Side-chain edits in a minibinder against a CinA C-terminal domain-containing protein

The target, a CinA C-terminal domain-containing protein from Pseudomonadota, has this sequence: MQSVEQVVSFLEKYQLSLVTAESCTGGMMASLLAGVPGCGAVLDRGYVAYSPEAKQQCLGVDPGTIARYGLTSEEVAREMALGALDNSEANVALANTGLAEAEGEMDGLVCFACAMLMDGEPWVVSEHLRFDGERNQVREAAARHGLLQLPYYYERLRQAVAAKLPIEAAGG

The starting minibinder has this sequence: KEFLDLSDEEKEKVLEKYFSKKNAEELLEEYKKNAKDMEFFLTDDGKLEISTTETDEDGKESQFSFLFPPN

Modelled complex:
């Protein structure tokens, strides 16, 4: 079981600077990091963007993506992460967009994306999960999930980059 | 969705649009060994989305999506 303190240590170890882009978690990912002494070395900035207009204006989310896939989608989360990365000094971006309380199958659905610069190029991984509980329990669980997943996202993105390179050239 | 219905040769040709021939062959072999855990989709902007399913020690499944630009 990882902790937020371990996430900060991970970011320091790999010289990663994080930007967050949050919807329903309302800044909790950034706040959890800020609670750890030494976070100033790893947290660049955070965005909180609830409305479609805020996602477009602050993070460059394509309105066509929102129209096709909806606000709560991995596609929108990926654009939020890429936009945060592009508009910051960070080399890692972590985004979420979700419905902490909704009717039916959408209730508690949160989509996550992580974008990292690898050799100067942005790479992205995404997932979605449903969280049980009342609205604030969902928000808290989603914020912790996103942060605690960073070492795993990093490892999977390194693997994806390696799979793209030819085997004889994949020594780096 | 349609990737599943392709022949092995057709699958390899699709993958060669995104990977070297050698890496496409290796990825196809991995898919054949773990087909229930891997899905392939083309995005609207021409990237290849690969979704993988992983099972932890408690039997919980997680699904992740990665995007690869064309060659």

All structures and binding outcomes described here come from a model, and none has been measured.

1. Two edits in the binder's third strand, glutamine 63 to leucine and phenylalanine 68 to arginine, give a variant predicted to bind far less strongly than the baseline (the best design so far). Gln63 only grazes the target's Ser126 and Glu127, whereas Phe68 rests against its Trp123 and Ala160. The variant cannot be placed reliably, so its contacts are unknown. A charged side chain probably suits that nonpolar patch poorly, but the edits cannot be judged separately. Neither is kept.

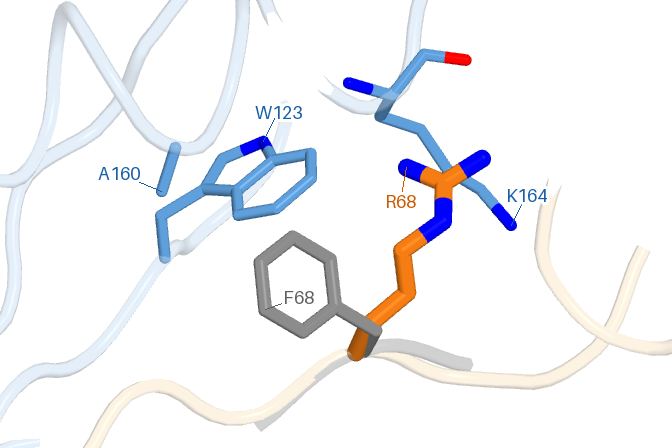
Phenylalanine 68 to arginine, with the variant overlaid on the earlier pose, showing the old side chain in gray, the new in orange and the target's Trp123, Ala160 and Lys164 in blue. In every panel, a dashed line is a polar contact in that particular model; the text goes by what most predictions agree on, which may be fewer bonds.

2. The binder bearing leucine 67 to glutamate is predicted to underperform the baseline. Leu67, in the third strand, lies against the target's Arg78. Although glutamate could in principle pair with arginine, no dependable pose emerges. The position may favor nonpolar contact with the arginine's hydrocarbon stem, and leucine stays.

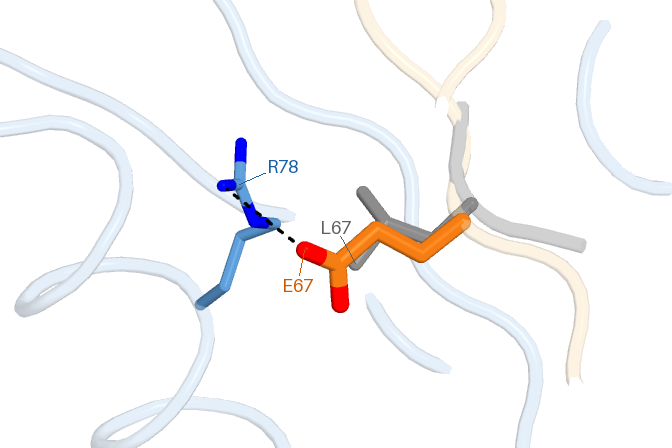
Leucine 67 to glutamate, beside the target's Arg78.

3. With asparagine 23 to glutamate, the modelled complex seems much more loosely bound. From the binder's second helix, Asn23 hydrogen-bonds to the target's backbone at Ala163 and Leu165. The variant's placement is uncertain, but glutamate is longer and lacks the amide's hydrogen-bond donor, so it plausibly fails to engage backbone carbonyls. The edit is discarded.

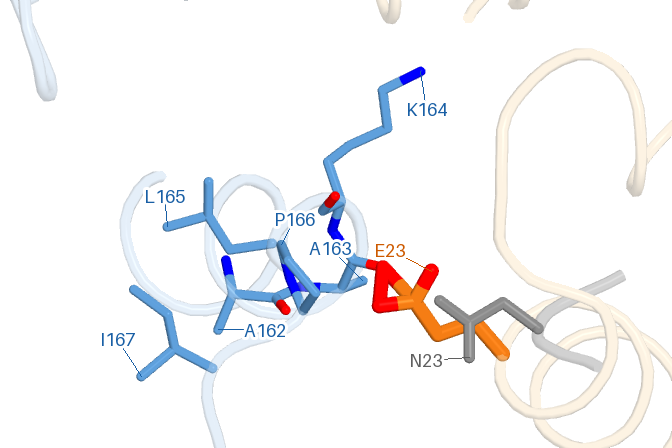
Asparagine 23 to glutamate, with the target's Ala162 through Ile167.

4. Following threonine 52 to tryptophan, the binder is expected to bind more weakly. Thr52, in the second strand, forms a hydrogen bond with the target's Arg156. Tryptophan removes the hydroxyl and adds considerable bulk; either could be responsible, and there is no trustworthy structure to decide between them. Threonine is retained.

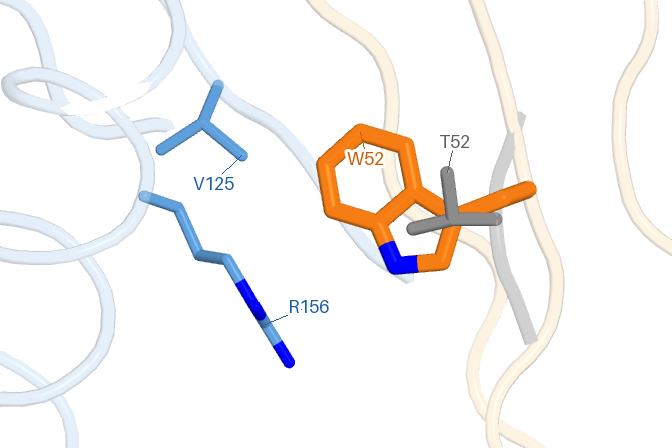
Threonine 52 to tryptophan, near the target's Val125 and Arg156.

5. There is reason to expect that phenylalanine 64 to tyrosine makes binding much weaker. Phe64, in the third strand, is set against the target's Val125, Glu127 and Tyr152, and the variant yields no reliable binding geometry. Since tyrosine adds only a hydroxyl, the site may lack either room or a hydrogen-bonding partner at the tip of the ring. The baseline stands.

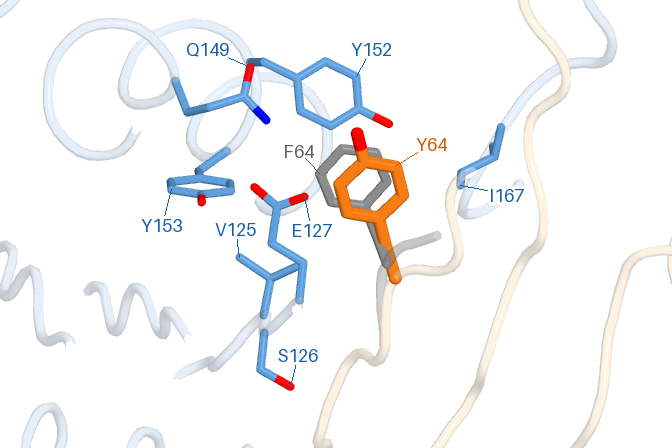
Phenylalanine 64 to tyrosine, among target residues including Val125, Glu127, Tyr152 and Tyr153.

6. The serine 62 to arginine variant is predicted to bind more strongly than the baseline. Ser62, in the third strand, makes no persistent contact with the target. Arginine reaches far enough to form a salt bridge with the target's Glu127 and a hydrogen bond with its Gln149, which probably accounts for the gain. This variant becomes the baseline.

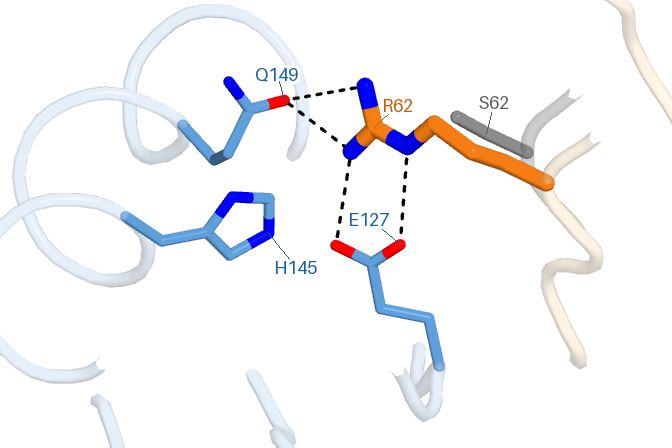
Serine 62 to arginine, with the target's Glu127, His145 and Gln149.

7. The binder bearing lysine 60 to methionine and phenylalanine 68 to glutamine falls far short of the baseline in predicted binding. Lys60, in the third strand, merely brushes the target's Leu129, while Phe68 now contacts its Trp123, Ala160 and Lys164. The variant's pose is unresolved. Loss of the aromatic ring is the likelier cause, as in trial 1, although the second edit again clouds the comparison. Both edits are dropped.

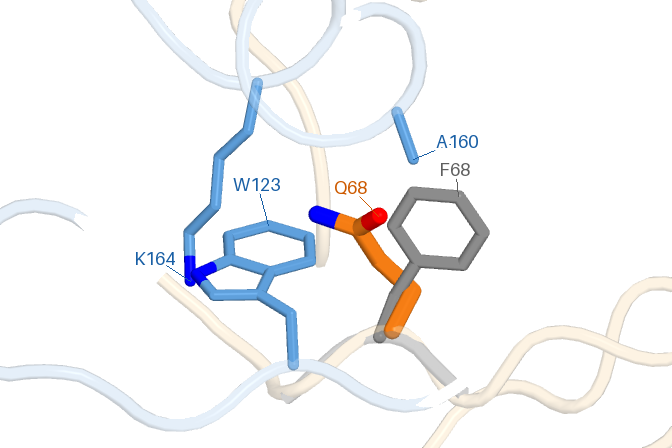
Phenylalanine 68 to glutamine, facing the target's Trp123, Ala160 and Lys164.

8. With arginine 62 to glutamine and phenylalanine 66 to leucine, the modelled complex seems about as tightly bound as the baseline. Gln62 gives up the bonds to the target's Glu127 and Gln149 and only skims its Leu129 and His145. Further along the strand, Leu66 preserves phenylalanine's packing against the target's Val125 and Arg156 and adds Ala160. A gain at 66 might offset a loss at 62, but the pair cannot establish this. Neither edit is carried forward.

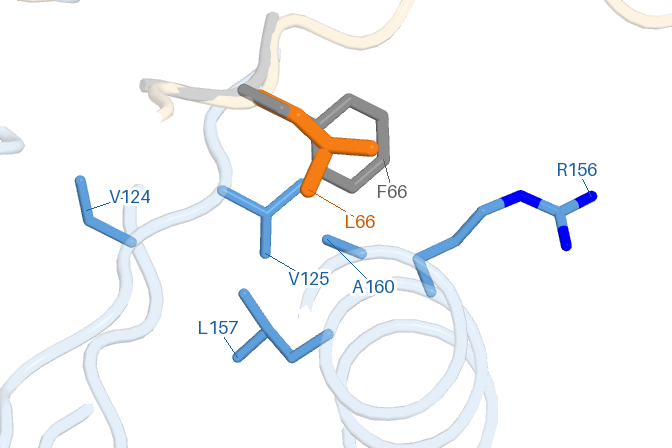
Phenylalanine 66 to leucine, with target residues including Val125, Arg156 and Ala160.

9. Following phenylalanine 66 to alanine, the binder is predicted to bind about as strongly as before. Alanine makes only marginal contact with the target's Val124 and Val125, and the binder's Phe64 takes up packing against the target's Arg156. The ring at 66 thus appears dispensable, perhaps because its neighbour partly compensates. The baseline is unchanged.

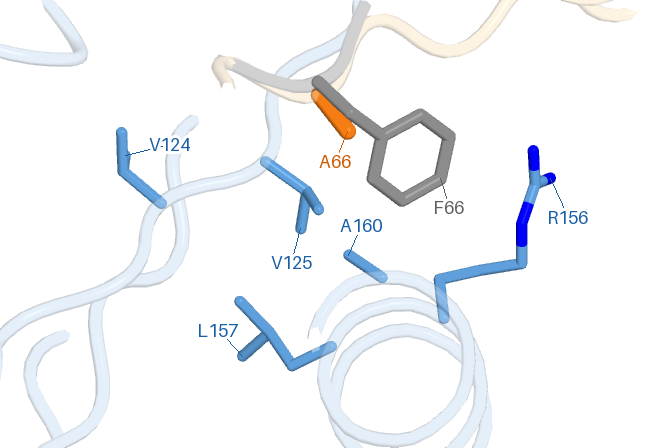
Phenylalanine 66 to alanine, with target residues including Val124, Val125 and Arg156.

10. Together, phenylalanine 68 to glutamine and asparagine 71 to aspartate are expected to make binding much weaker. Phe68 covers the target's Trp123, Ala160 and Lys164, and Asn71, at the binder's C-terminus, hydrogen-bonds to that same lysine. Aspartate might complement the lysine's charge, but the variant has no well-defined position on the target. Gln68 is shared with trial 7, which points toward the missing ring without isolating it. The pair is set aside.

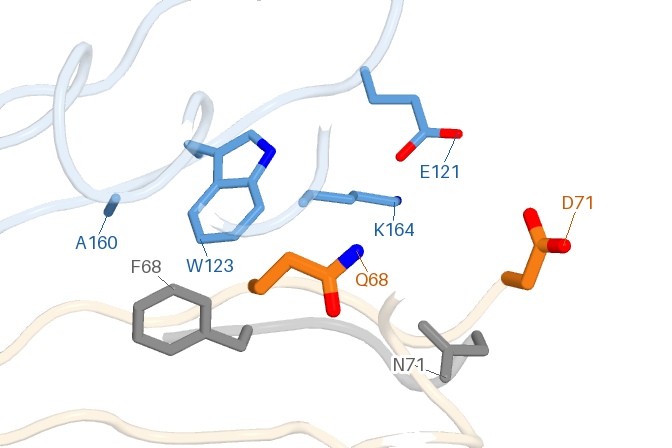
Phenylalanine 68 to glutamine and asparagine 71 to aspartate, with the target's Glu121, Trp123, Ala160 and Lys164.

11. The variant combining phenylalanine 41 to lysine and serine 65 to threonine is computed to bind more strongly than the baseline. Position 41, in the binder's first strand, has no lasting target contact with either side chain. Thr65 keeps serine's backbone-to-backbone hydrogen bond with the target's Ser126, while the binder's Phe68 loses contact with the target's Lys164. These contacts do not explain the gain. Threonine's preference for strands could help, but neither edit can be credited alone. Both enter the baseline.

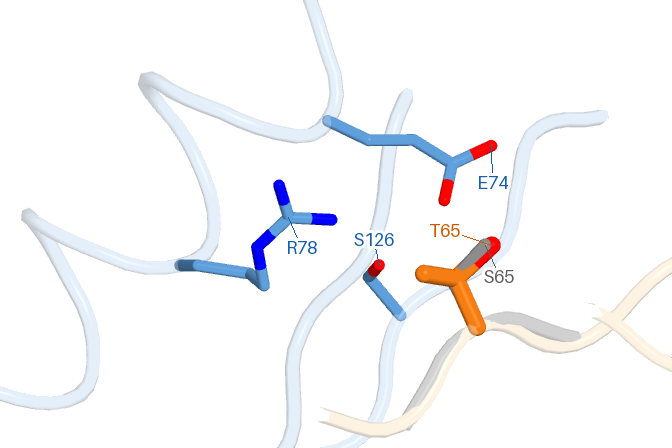
Serine 65 to threonine, near the target's Glu74, Arg78 and Ser126.

12. The binder bearing phenylalanine 68 to valine is predicted to underperform the baseline. Valine still meets the target's Trp123 but no longer reaches its Ala160, and a new backbone hydrogen bond between the binder's Leu67 and the target's Val124 does not make up the difference. Together with the arginine and glutamine variants, this single edit suggests that position 68 needs size as well as nonpolar character. Phenylalanine remains.

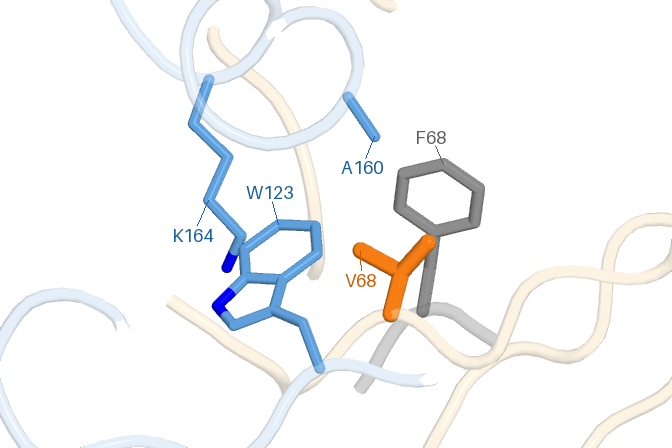
Phenylalanine 68 to valine, against the target's Trp123, Ala160 and Lys164.

13. With phenylalanine 66 to glutamate, the modelled complex seems more tightly bound. Glutamate maintains the packing against the target's Val125 and replaces simple contact with its Arg156 by a salt bridge. Packing also appears between the binder's Glu54, Phe64 and Phe68 and the target's Tyr152, Arg156 and Lys164, respectively. Since alanine here, and leucine in a paired edit, made little difference, the benefit probably comes from complementary charge. Glu66 joins the baseline.

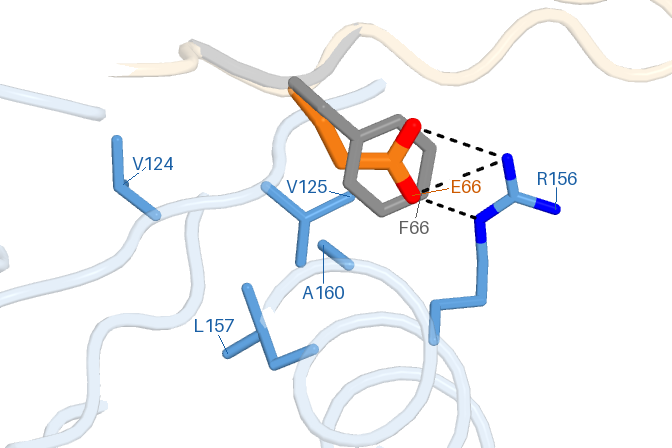
Phenylalanine 66 to glutamate, with target residues including Val125 and Arg156.

14. Following leucine 67 to methionine, predicted binding is about as strong as before. Both side chains lie against the target's Arg78 and Val124. Considered alongside glutamate in trial 2, this suggests that a medium-sized nonpolar group matters more than its exact shape. Leucine is kept.

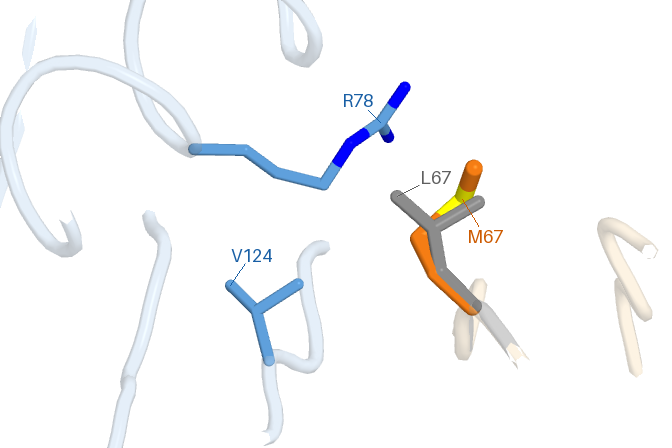
Leucine 67 to methionine, beside the target's Arg78 and Val124.

15. There is reason to expect that glutamate 54 to aspartate makes binding weaker. From the second strand, Glu54 forms a salt bridge with the target's Arg156 and both hydrogen-bonds to and rests on its Tyr152. Aspartate, one methylene shorter, retains the salt bridge but loses both tyrosine contacts, while the binder's Asn23 gains contact with the target's Ile167. Reach therefore appears to matter as well as charge, and the edit is not adopted.

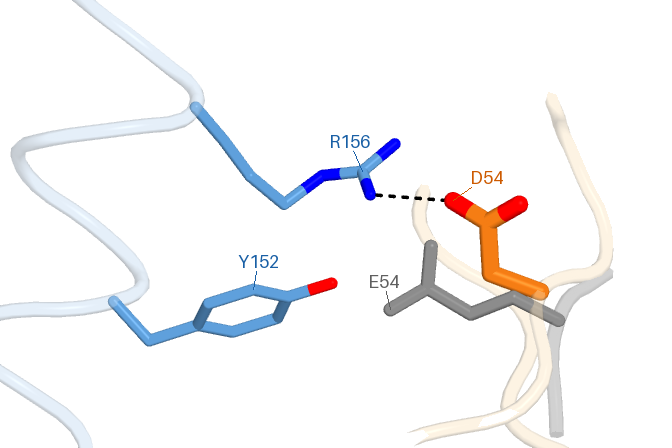
Glutamate 54 to aspartate, with the target's Tyr152 and Arg156.

The best design overall comes from trial 13 and carries phenylalanine 41 to lysine, serine 62 to arginine, serine 65 to threonine and phenylalanine 66 to glutamate. Its interface is modelled with confidence, and it is predicted to bind far more strongly than the starting design.

Its sequence is: KEFLDLSDEEKEKVLEKYFSKKNAEELLEEYKKNAKDMEFKLTDDGKLEISTTETDEDGKERQFTELFPPN

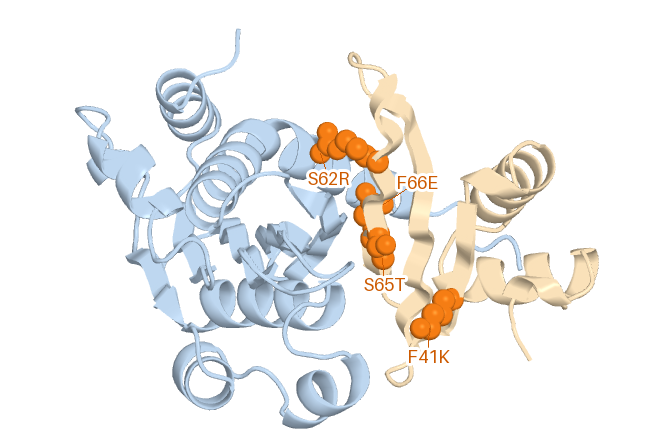
The whole final complex, with the target in pale blue, the binder in pale orange and side chains that differ from the start as orange spheres.

For this target, the predictions favor a binder strand that pairs with the backbone at Ser126 and presents nonpolar side chains at three positions. These are phenylalanine at 64 against the target's Val125 and Tyr152, leucine or methionine at 67 against its Arg78 and Val124, and phenylalanine at 68 across its Trp123 and Ala160. Around this core they favor complementary polar groups on the binder: arginine at 62 for the target's Glu127 and Gln149, glutamates at 54 and 66 with threonine at 52 for its Arg156, and asparagine at 23 for its backbone at Ala163. Lys41 and Thr65 are supported only as a pair. The binder's Asp44 and Glu49 also form salt bridges with the target's Arg68 and Arg78, though neither was varied.

The predictions disfavor a hydroxyl on the ring at binder position 64, a smaller or polar residue at 68, tryptophan at 52, a shorter acid at 54, and glutamate at 23 or 67. A nearby target arginine is not sufficient reason to introduce an acid, since glutamate improves predicted binding at 66 and weakens it at 67.